# Fitting a nanobody to a bacterial VOC family protein

How can a binder grip a surface where greasy side chains lie among charged ones? The target, a bacterial VOC family protein, presents a largely helical site that mixes alanine, leucine and phenylalanine with lysine and glutamate. Covering nonpolar surface is generally favorable, but stripping water from a charge has a cost.

Target sequence: MFSYATLGSNNLDKSVAFYLELLKEQGAKTLIKMDRIVFIGKSMQSPMLAICIPYNKEPATPGNGTMLSIAPGSKEKVDELYHKAIALGARCEGAPGQRIPNTFYGAYVRDLDGNKLCFNHFG

Starting nanobody: QVQLVESGGGVVQPGRSLRLSCAASGFTSSTDIIGWYRQAPGKQRELVASIVKSIDQINYADSVKGRFTISRDNSKNTMYLQMNSLKPEDTAVYYCATFSYDSSKKRSVSHWGQGTQVTVSS

Predicted starting complex, target first:
Amino acid sequence: MFSYATLGSNNLDKSVAFYLELLKEQGAKTLIKMDRIVFIGKSMQSPMLAICIPYNKEPATPGNGTMLSIAPGSKEKVDELYHKAIALGARCEGAPGQRIPNTFYGAYVRDLDGNKLCFNHFG
Amino acid sequence: QVQLVESGGGVVQPGRSLRLSCAASGFTSSTDIIGWYRQAPGKQRELVASIVKSIDQINYADSVKGRFTISRDNSKNTMYLQMNSLKPEDTAVYYCATFSYDSSKKRSVSHWGQGTQVTVSS
């Protein structure tokens, strides 16, 4: 469904290092590297995360109401990914927990540039 | 099997110092992230400090910046947390943690110690 999503960065190398380490188990690697944008993912045939300096060259800011969610495969992996993100310098926006009984388990962080992420498991 | 053992906790008066140690055994050199977390009664576990080896970065919680210092001694396979100018709000169980990637299993792995109590009271 999605080809890729873009996240704005104010320090491209640092943001790329953050996501490569955070998503290592998900198979994340650098697929395309350009001066202002780096595509990260498993392969070109799978959805990618593009980390970029904004096209207009203004400082990157988080989009109000925008969030990307990553499903690592279990509630246990949601917890692991959350604590790893925090150790990598992300800020907590919601510790891991059952948000909707029997339906949605989630954790929320802000990355190094304030972009909101969710780690989720449906169940 | 990786094992983490914390030590150095205790009861101290405000303004004093403690040094926590985390001895690691059974791990390989693949560990990239090490850190200290703490949990006060009725609160969520929170990061205190971390070292990210791959990007040579150290992180601190805002509440401890300038007072606490994380370090490690690779020759002893030990991580430390120097806690200066302790305050009552620093009272918590302190846990060390590691995050690594097991390339043979292609899995992220986390390990946590049992915790050491730090109590700051008059």

All structures and binding effects here come from computation rather than experiment. Numbering is sequential along each chain, not by an antibody scheme. Residues belong to the binder unless identified as the target's, and CDR1 to CDR3 are its variable loops. Each variant is made from, and compared with, the working design, meaning the best so far.

## 1. I55L

What happens when leucine replaces its isomer in CDR2?

Result: The variant scores above the start and becomes the working design. Ile55 only grazes target Ala17, whereas Leu55 rests against it. Nearby, Gln57 gains hydrogen bonds to the target's Lys14 and Leu88 backbone. Moving the branch point outward may let the loop sit better.

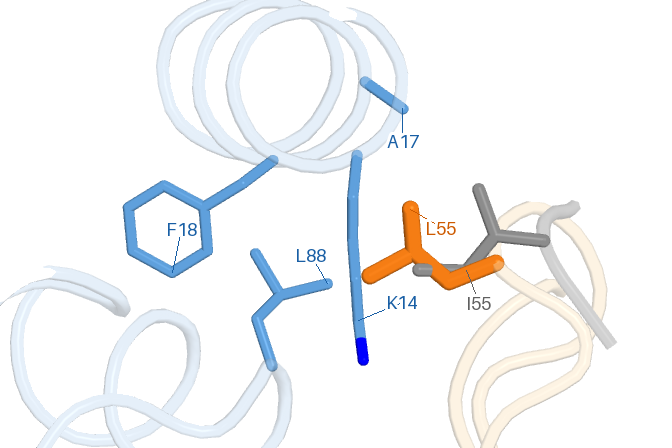
I55L, with the old side chain gray, the new one orange, and target Lys14, Ala17, Phe18 and Leu88 blue. Dashes in these pictures mark polar contacts in a single prediction; the description keeps to bonds found in a majority of the models.

## 2. Q57Y

How does tyrosine compare with glutamine in the same loop?

Result: It scores far below the working design. Gln57 hydrogen-bonds to the target's Lys14 and Leu88 backbone, while Tyr57 merely brushes that region. A rigid ring probably cannot reproduce the flexible amide's bonding geometry.

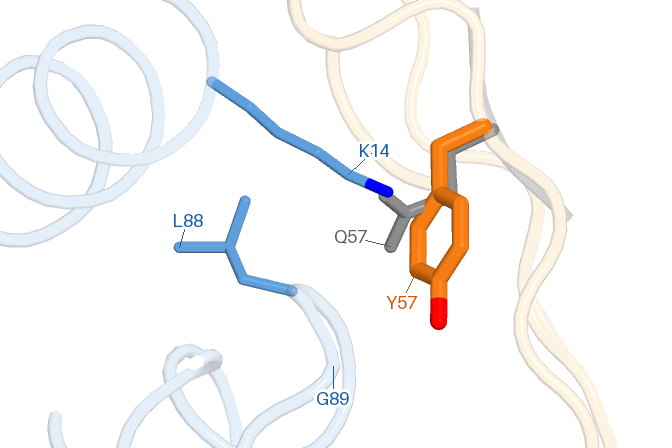
Q57Y beside target Lys14, Leu88 and Gly89.

## 3. F99W

What does a larger ring do in CDR3?

Result: This variant scores below the working design. Like Phe99, Trp99 lies against target His83, Lys84 and Ala87. Leu55 gains contact with target Lys14, but hydrogen bonds vanish from Gln57 to target Leu88 and from the Ser110 backbone to target Glu80. The added bulk may shift the binder.

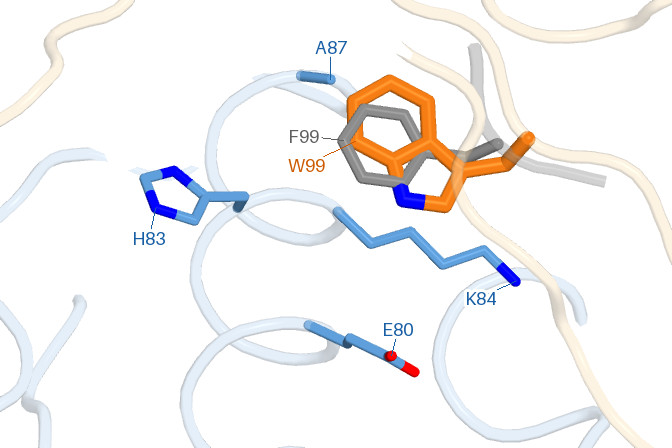
F99W among target Glu80, His83, Lys84 and Ala87.

## 4. F99L, Y101F, S108Q

What follows from trimming two CDR3 side chains and lengthening another?

Result: The combination scores far below the working design, and no reliable binding arrangement is predicted. Beforehand, Phe99 covers the target helix around His83, Tyr101 meets target Lys24 and Glu25, and the Ser108 backbone bonds to that glutamate. No single replacement can be blamed.

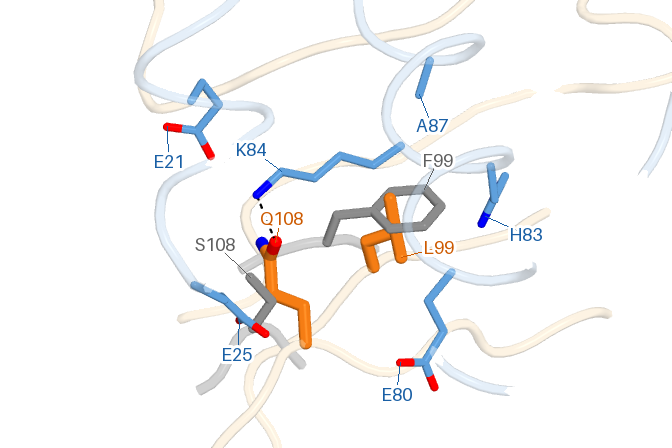
S108Q and F99L with target Glu25, Glu80, His83 and Lys84.

## 5. N59P

How does proline fare in CDR2?

Result: It scores far below the working design, leaving the binder's placement uncertain. Asn59 hydrogen-bonds to the backbone of target Ala87. Proline cannot donate that bond and also constrains its own backbone, which may distort the surrounding structure.

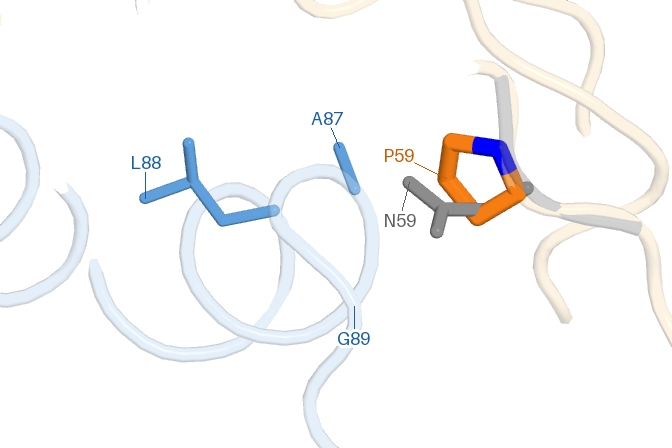
N59P laid onto the earlier design's pose, near target Ala87, Leu88 and Gly89.

## 6. S50T, R107Y, S110R

What if CDR2 gains a methyl group while CDR3 gains a ring and relocates a charge?

Result: The variant scores about level with the working design and is not kept. Thr50 preserves serine's bond to the target Ala87 backbone. Tyr107 leans on target Lys77 and Glu80, where Arg107 makes little contact, and Arg110 forms a salt bridge with that glutamate. However, Tyr37 and Gln57 lose bonds to the target backbone, and Gln44 leaves target Ala95. Gains and losses may cancel.

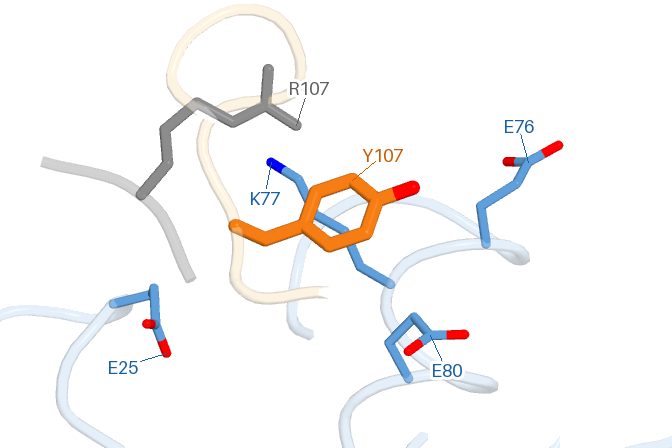
R107Y near target Glu25, Glu76, Lys77 and Glu80.

## 7. L55M, N59L

How do two nonpolar replacements affect CDR2?

Result: The pair scores above the working design, and both are carried forward. Met55 extends leucine's contact with target Ala17 to target Phe18. Leu59 trades the bond to the target Ala87 backbone for contact with target Leu88, while Gln57 loses its bond to target Lys14. Broader nonpolar contact plausibly outweighs these losses, though neither replacement is tested alone.

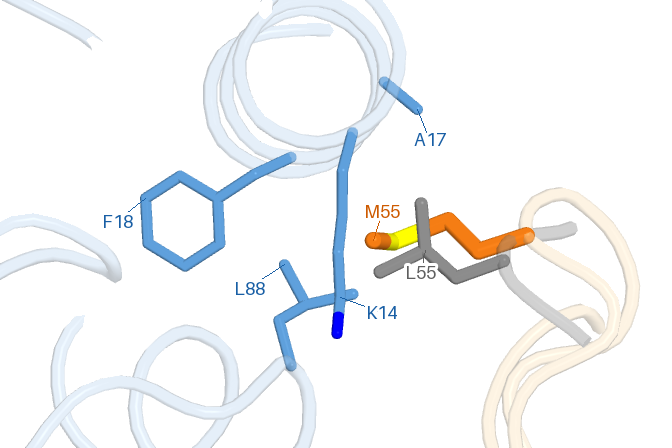
L55M beside target Lys14, Ala17, Phe18 and Leu88.

## 8. D32E, I33L

What do two conservative replacements do in CDR1?

Result: Together they score far below the working design, with no dependable model of the complex. Asp32 sits near the like charge of target Glu21, and Ile33 nestles against target Glu21, Lys84 and Leu88. A longer acid might increase repulsion, or leucine might fit poorly.

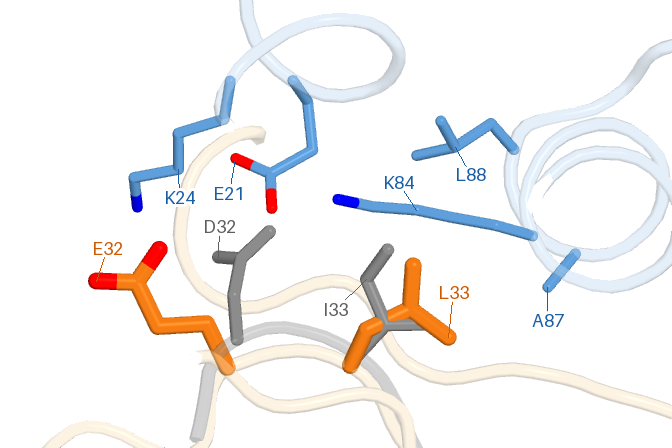
I33L and D32E with target Glu21, Lys24, Lys84 and Leu88.

## 9. F99H, Y101F

What if one CDR3 ring becomes more polar and another less so?

Result: The variant scores below the working design. Position 99 still meets target His83 and Lys84, and position 101 still meets target Lys24 and Glu25. Ser110 loses packing and a hydrogen bond with target Glu80, while Tyr37 gains packing against target His83. These contacts do not clearly explain the drop.

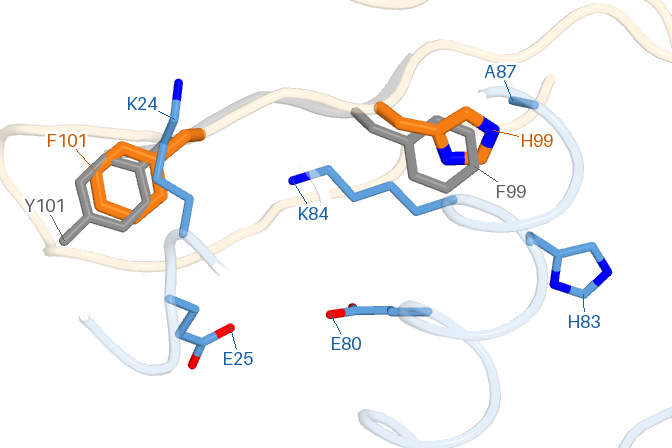
F99H and Y101F with target Lys24, Glu25, His83 and Lys84.

## 10. L59N, V109Y, S110T

What happens when Asn59 returns alongside two CDR3 replacements?

Result: This set scores above the working design and takes its place. Asn59 gives up leucine's contact with target Leu88 and regains the bond to the target Ala87 backbone. Thr110 lies against target Glu80 without serine's hydrogen bonds, and Tyr109 has no consistent target contact. Met55 additionally reaches target Lys14 and Tyr37 settles against target His83, while Tyr101 leaves target Glu25. The restored bond may help, but the credit cannot be divided.

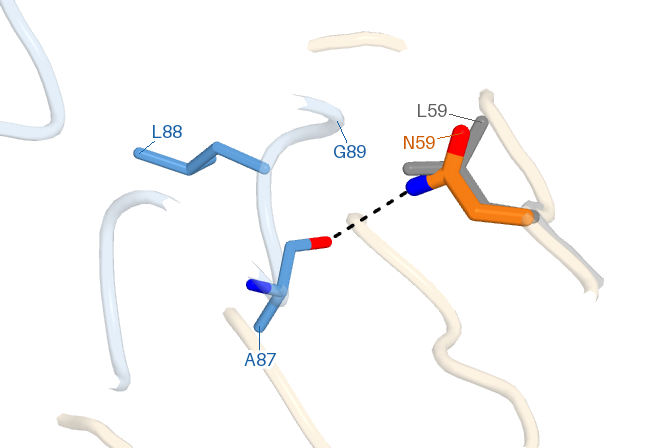
L59N beside target Ala87, Leu88 and Gly89.

## 11. R107N, S108Q, T110S

How does CDR3 respond to two amides and a serine?

Result: The variant scores below the working design. Ser108 touches target Glu25 and bonds to it through its backbone, whereas Gln108 only skims target Glu80. Position 107 stays peripheral, and Ser110 regains a hydrogen bond to target Glu80. Losing the hold on target Glu25 may outweigh that gain.

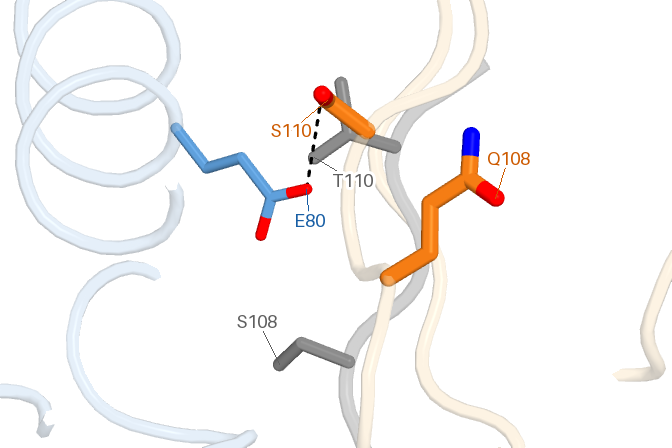
S108Q and T110S near target Glu80, with the old binder laid onto the new pose.

## 12. M55I, S108T

What is the effect of two side chains that branch near the backbone?

Result: They score far below the working design. Met55 spans target Lys14, Ala17 and Phe18, but Ile55 reaches only the alanine. Thr108 keeps the backbone bond to target Glu25 while its packing moves to target Glu80, and Asp32 loses packing against target Glu21. Variant 1 makes isoleucine a likely contributor, without clearing threonine.

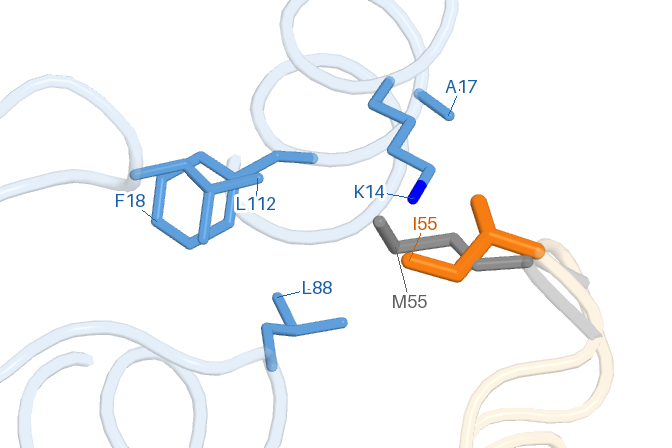
M55I with target Lys14, Ala17, Phe18, Leu88 and Leu112.

## 13. V52W, M55I, F99Y

What if Ile55 comes with larger side chains at positions 52 and 99?

Result: This combination scores far below the working design. Trp52 keeps valine's contact with target Leu88 and adds target Ala17, Phe18 and Glu21. Yet Ile55 hardly reaches the target, Tyr99 loses target His83, and Asp32 and Ile33 both shed contacts. Tryptophan may crowd its neighbors, although its effect is not isolated.

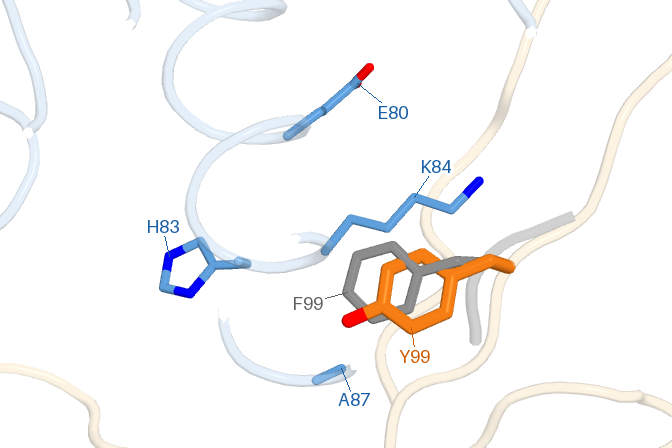
F99Y among target Glu80, His83, Lys84 and Ala87.

## 14. V52A, N59Y

What comes of shrinking one CDR2 side chain and enlarging another?

Result: The pair scores far below the working design, and the binder cannot be placed with confidence. Alanine may be too short to match Val52 against target Leu88, and tyrosine may not fit where Asn59 bonds to the target Ala87 backbone.

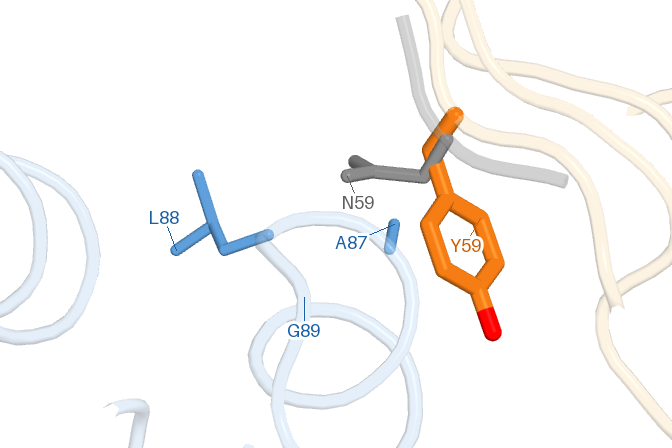
N59Y laid onto the earlier design's pose, near target Ala87, Leu88 and Gly89.

## 15. F99T, R107Y, S108D

How does a more acidic CDR3 with a relocated ring perform?

Result: It scores far below the working design, with no trustworthy predicted complex. Threonine removes the ring that covers target His83, Lys84 and Ala87, and Asp108 brings negative charge to a position beside target Glu25. Either could hurt. Tyr107, also present in the level variant 6, is a less obvious suspect.

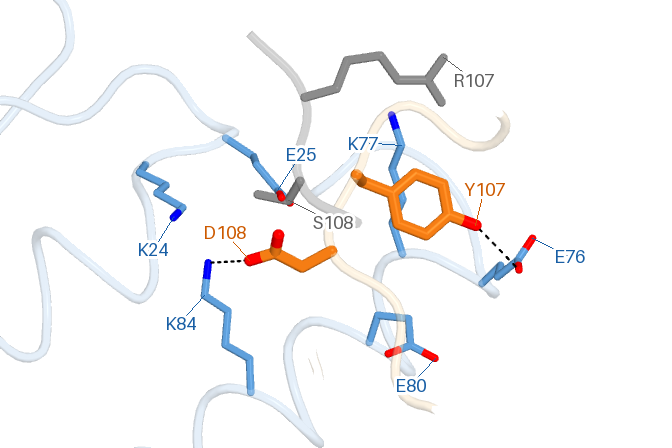
S108D and R107Y with target Lys24, Glu25, Lys77 and Glu80.

## 16. T110N

How does an amide compare with threonine in CDR3?

Result: Asparagine scores below the working design. Thr110 rests against target Glu80, while Asn110 scarcely reaches it. Threonine's compact, methyl-bearing shape probably fits that side chain better.

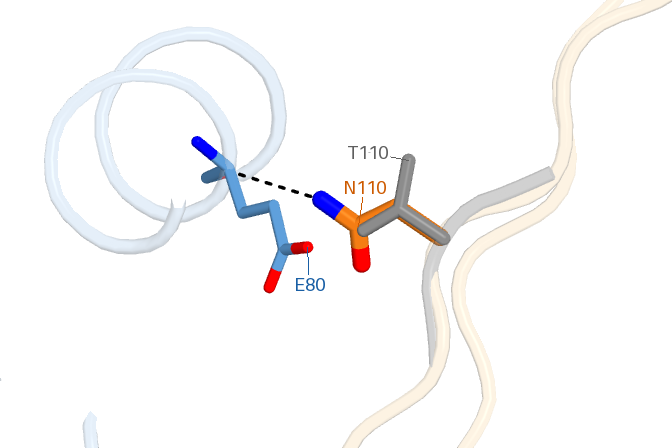
T110N beside target Glu80.

## 17. D32T, S54G, F99D

What if an acid moves from CDR1 to CDR3 while CDR2 gains glycine?

Result: The variant scores far below the working design, and its binding geometry is unresolved. Thr32 removes a like charge near target Glu21, which Ser54 only grazes. Asp99 puts a charge where phenylalanine covers the target helix, a plausible but unseparated cause.

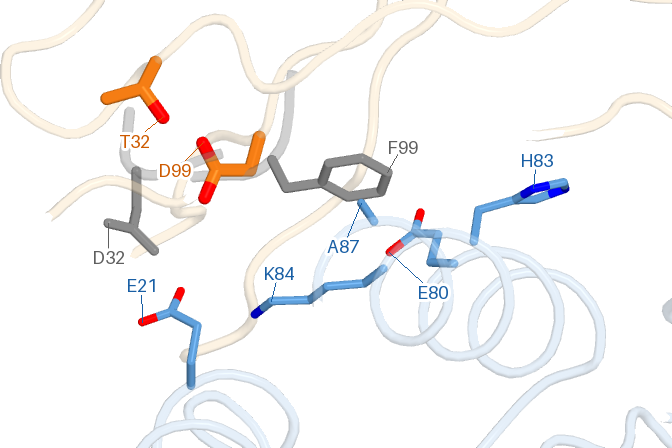
F99D and D32T laid onto the earlier design's pose, near target Glu21, His83, Lys84 and Ala87.

## What this target wants from a binder

Variant 10 is the best overall. It carries I55M, V109Y and S110T relative to the start, scores far above it, and has a confidently predicted interface.

Final nanobody: QVQLVESGGGVVQPGRSLRLSCAASGFTSSTDIIGWYRQAPGKQRELVASIVKSMDQINYADSVKGRFTISRDNSKNTMYLQMNSLKPEDTAVYYCATFSYDSSKKRSYTHWGQGTQVTVSS

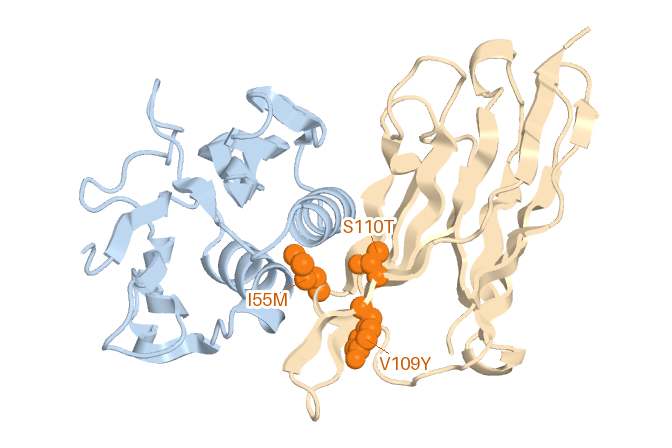
The final complex, with the target pale blue, the binder pale orange, and side chains that differ from the start as orange spheres.

The predictions favor nonpolar cover over the target helix from His83 to Leu88, supplied by binder Ile33, Val52 and Phe99 with framework Tyr37, Leu47 and Trp112. Every variant that replaces Phe99 scores lower, though only tryptophan is tested alone. At position 55, they favor leucine or flexible methionine over isoleucine, with methionine reaching across target Lys14, Ala17 and Phe18.

Around this core, the preferred design uses small or amide side chains. Ser50, Gln57 and Asn59 bond to the target backbone at Ala87 and Leu88, while Ser108 and Thr110 fit against target Glu25 and Glu80, respectively.

The predictions argue against Tyr57, Pro59, Trp99 and Asn110 individually. Less directly, they discourage resizing Val52, replacing Ser108, or altering Asp32 and Ile33 together. New contacts appear worthwhile only when they outweigh those displaced elsewhere.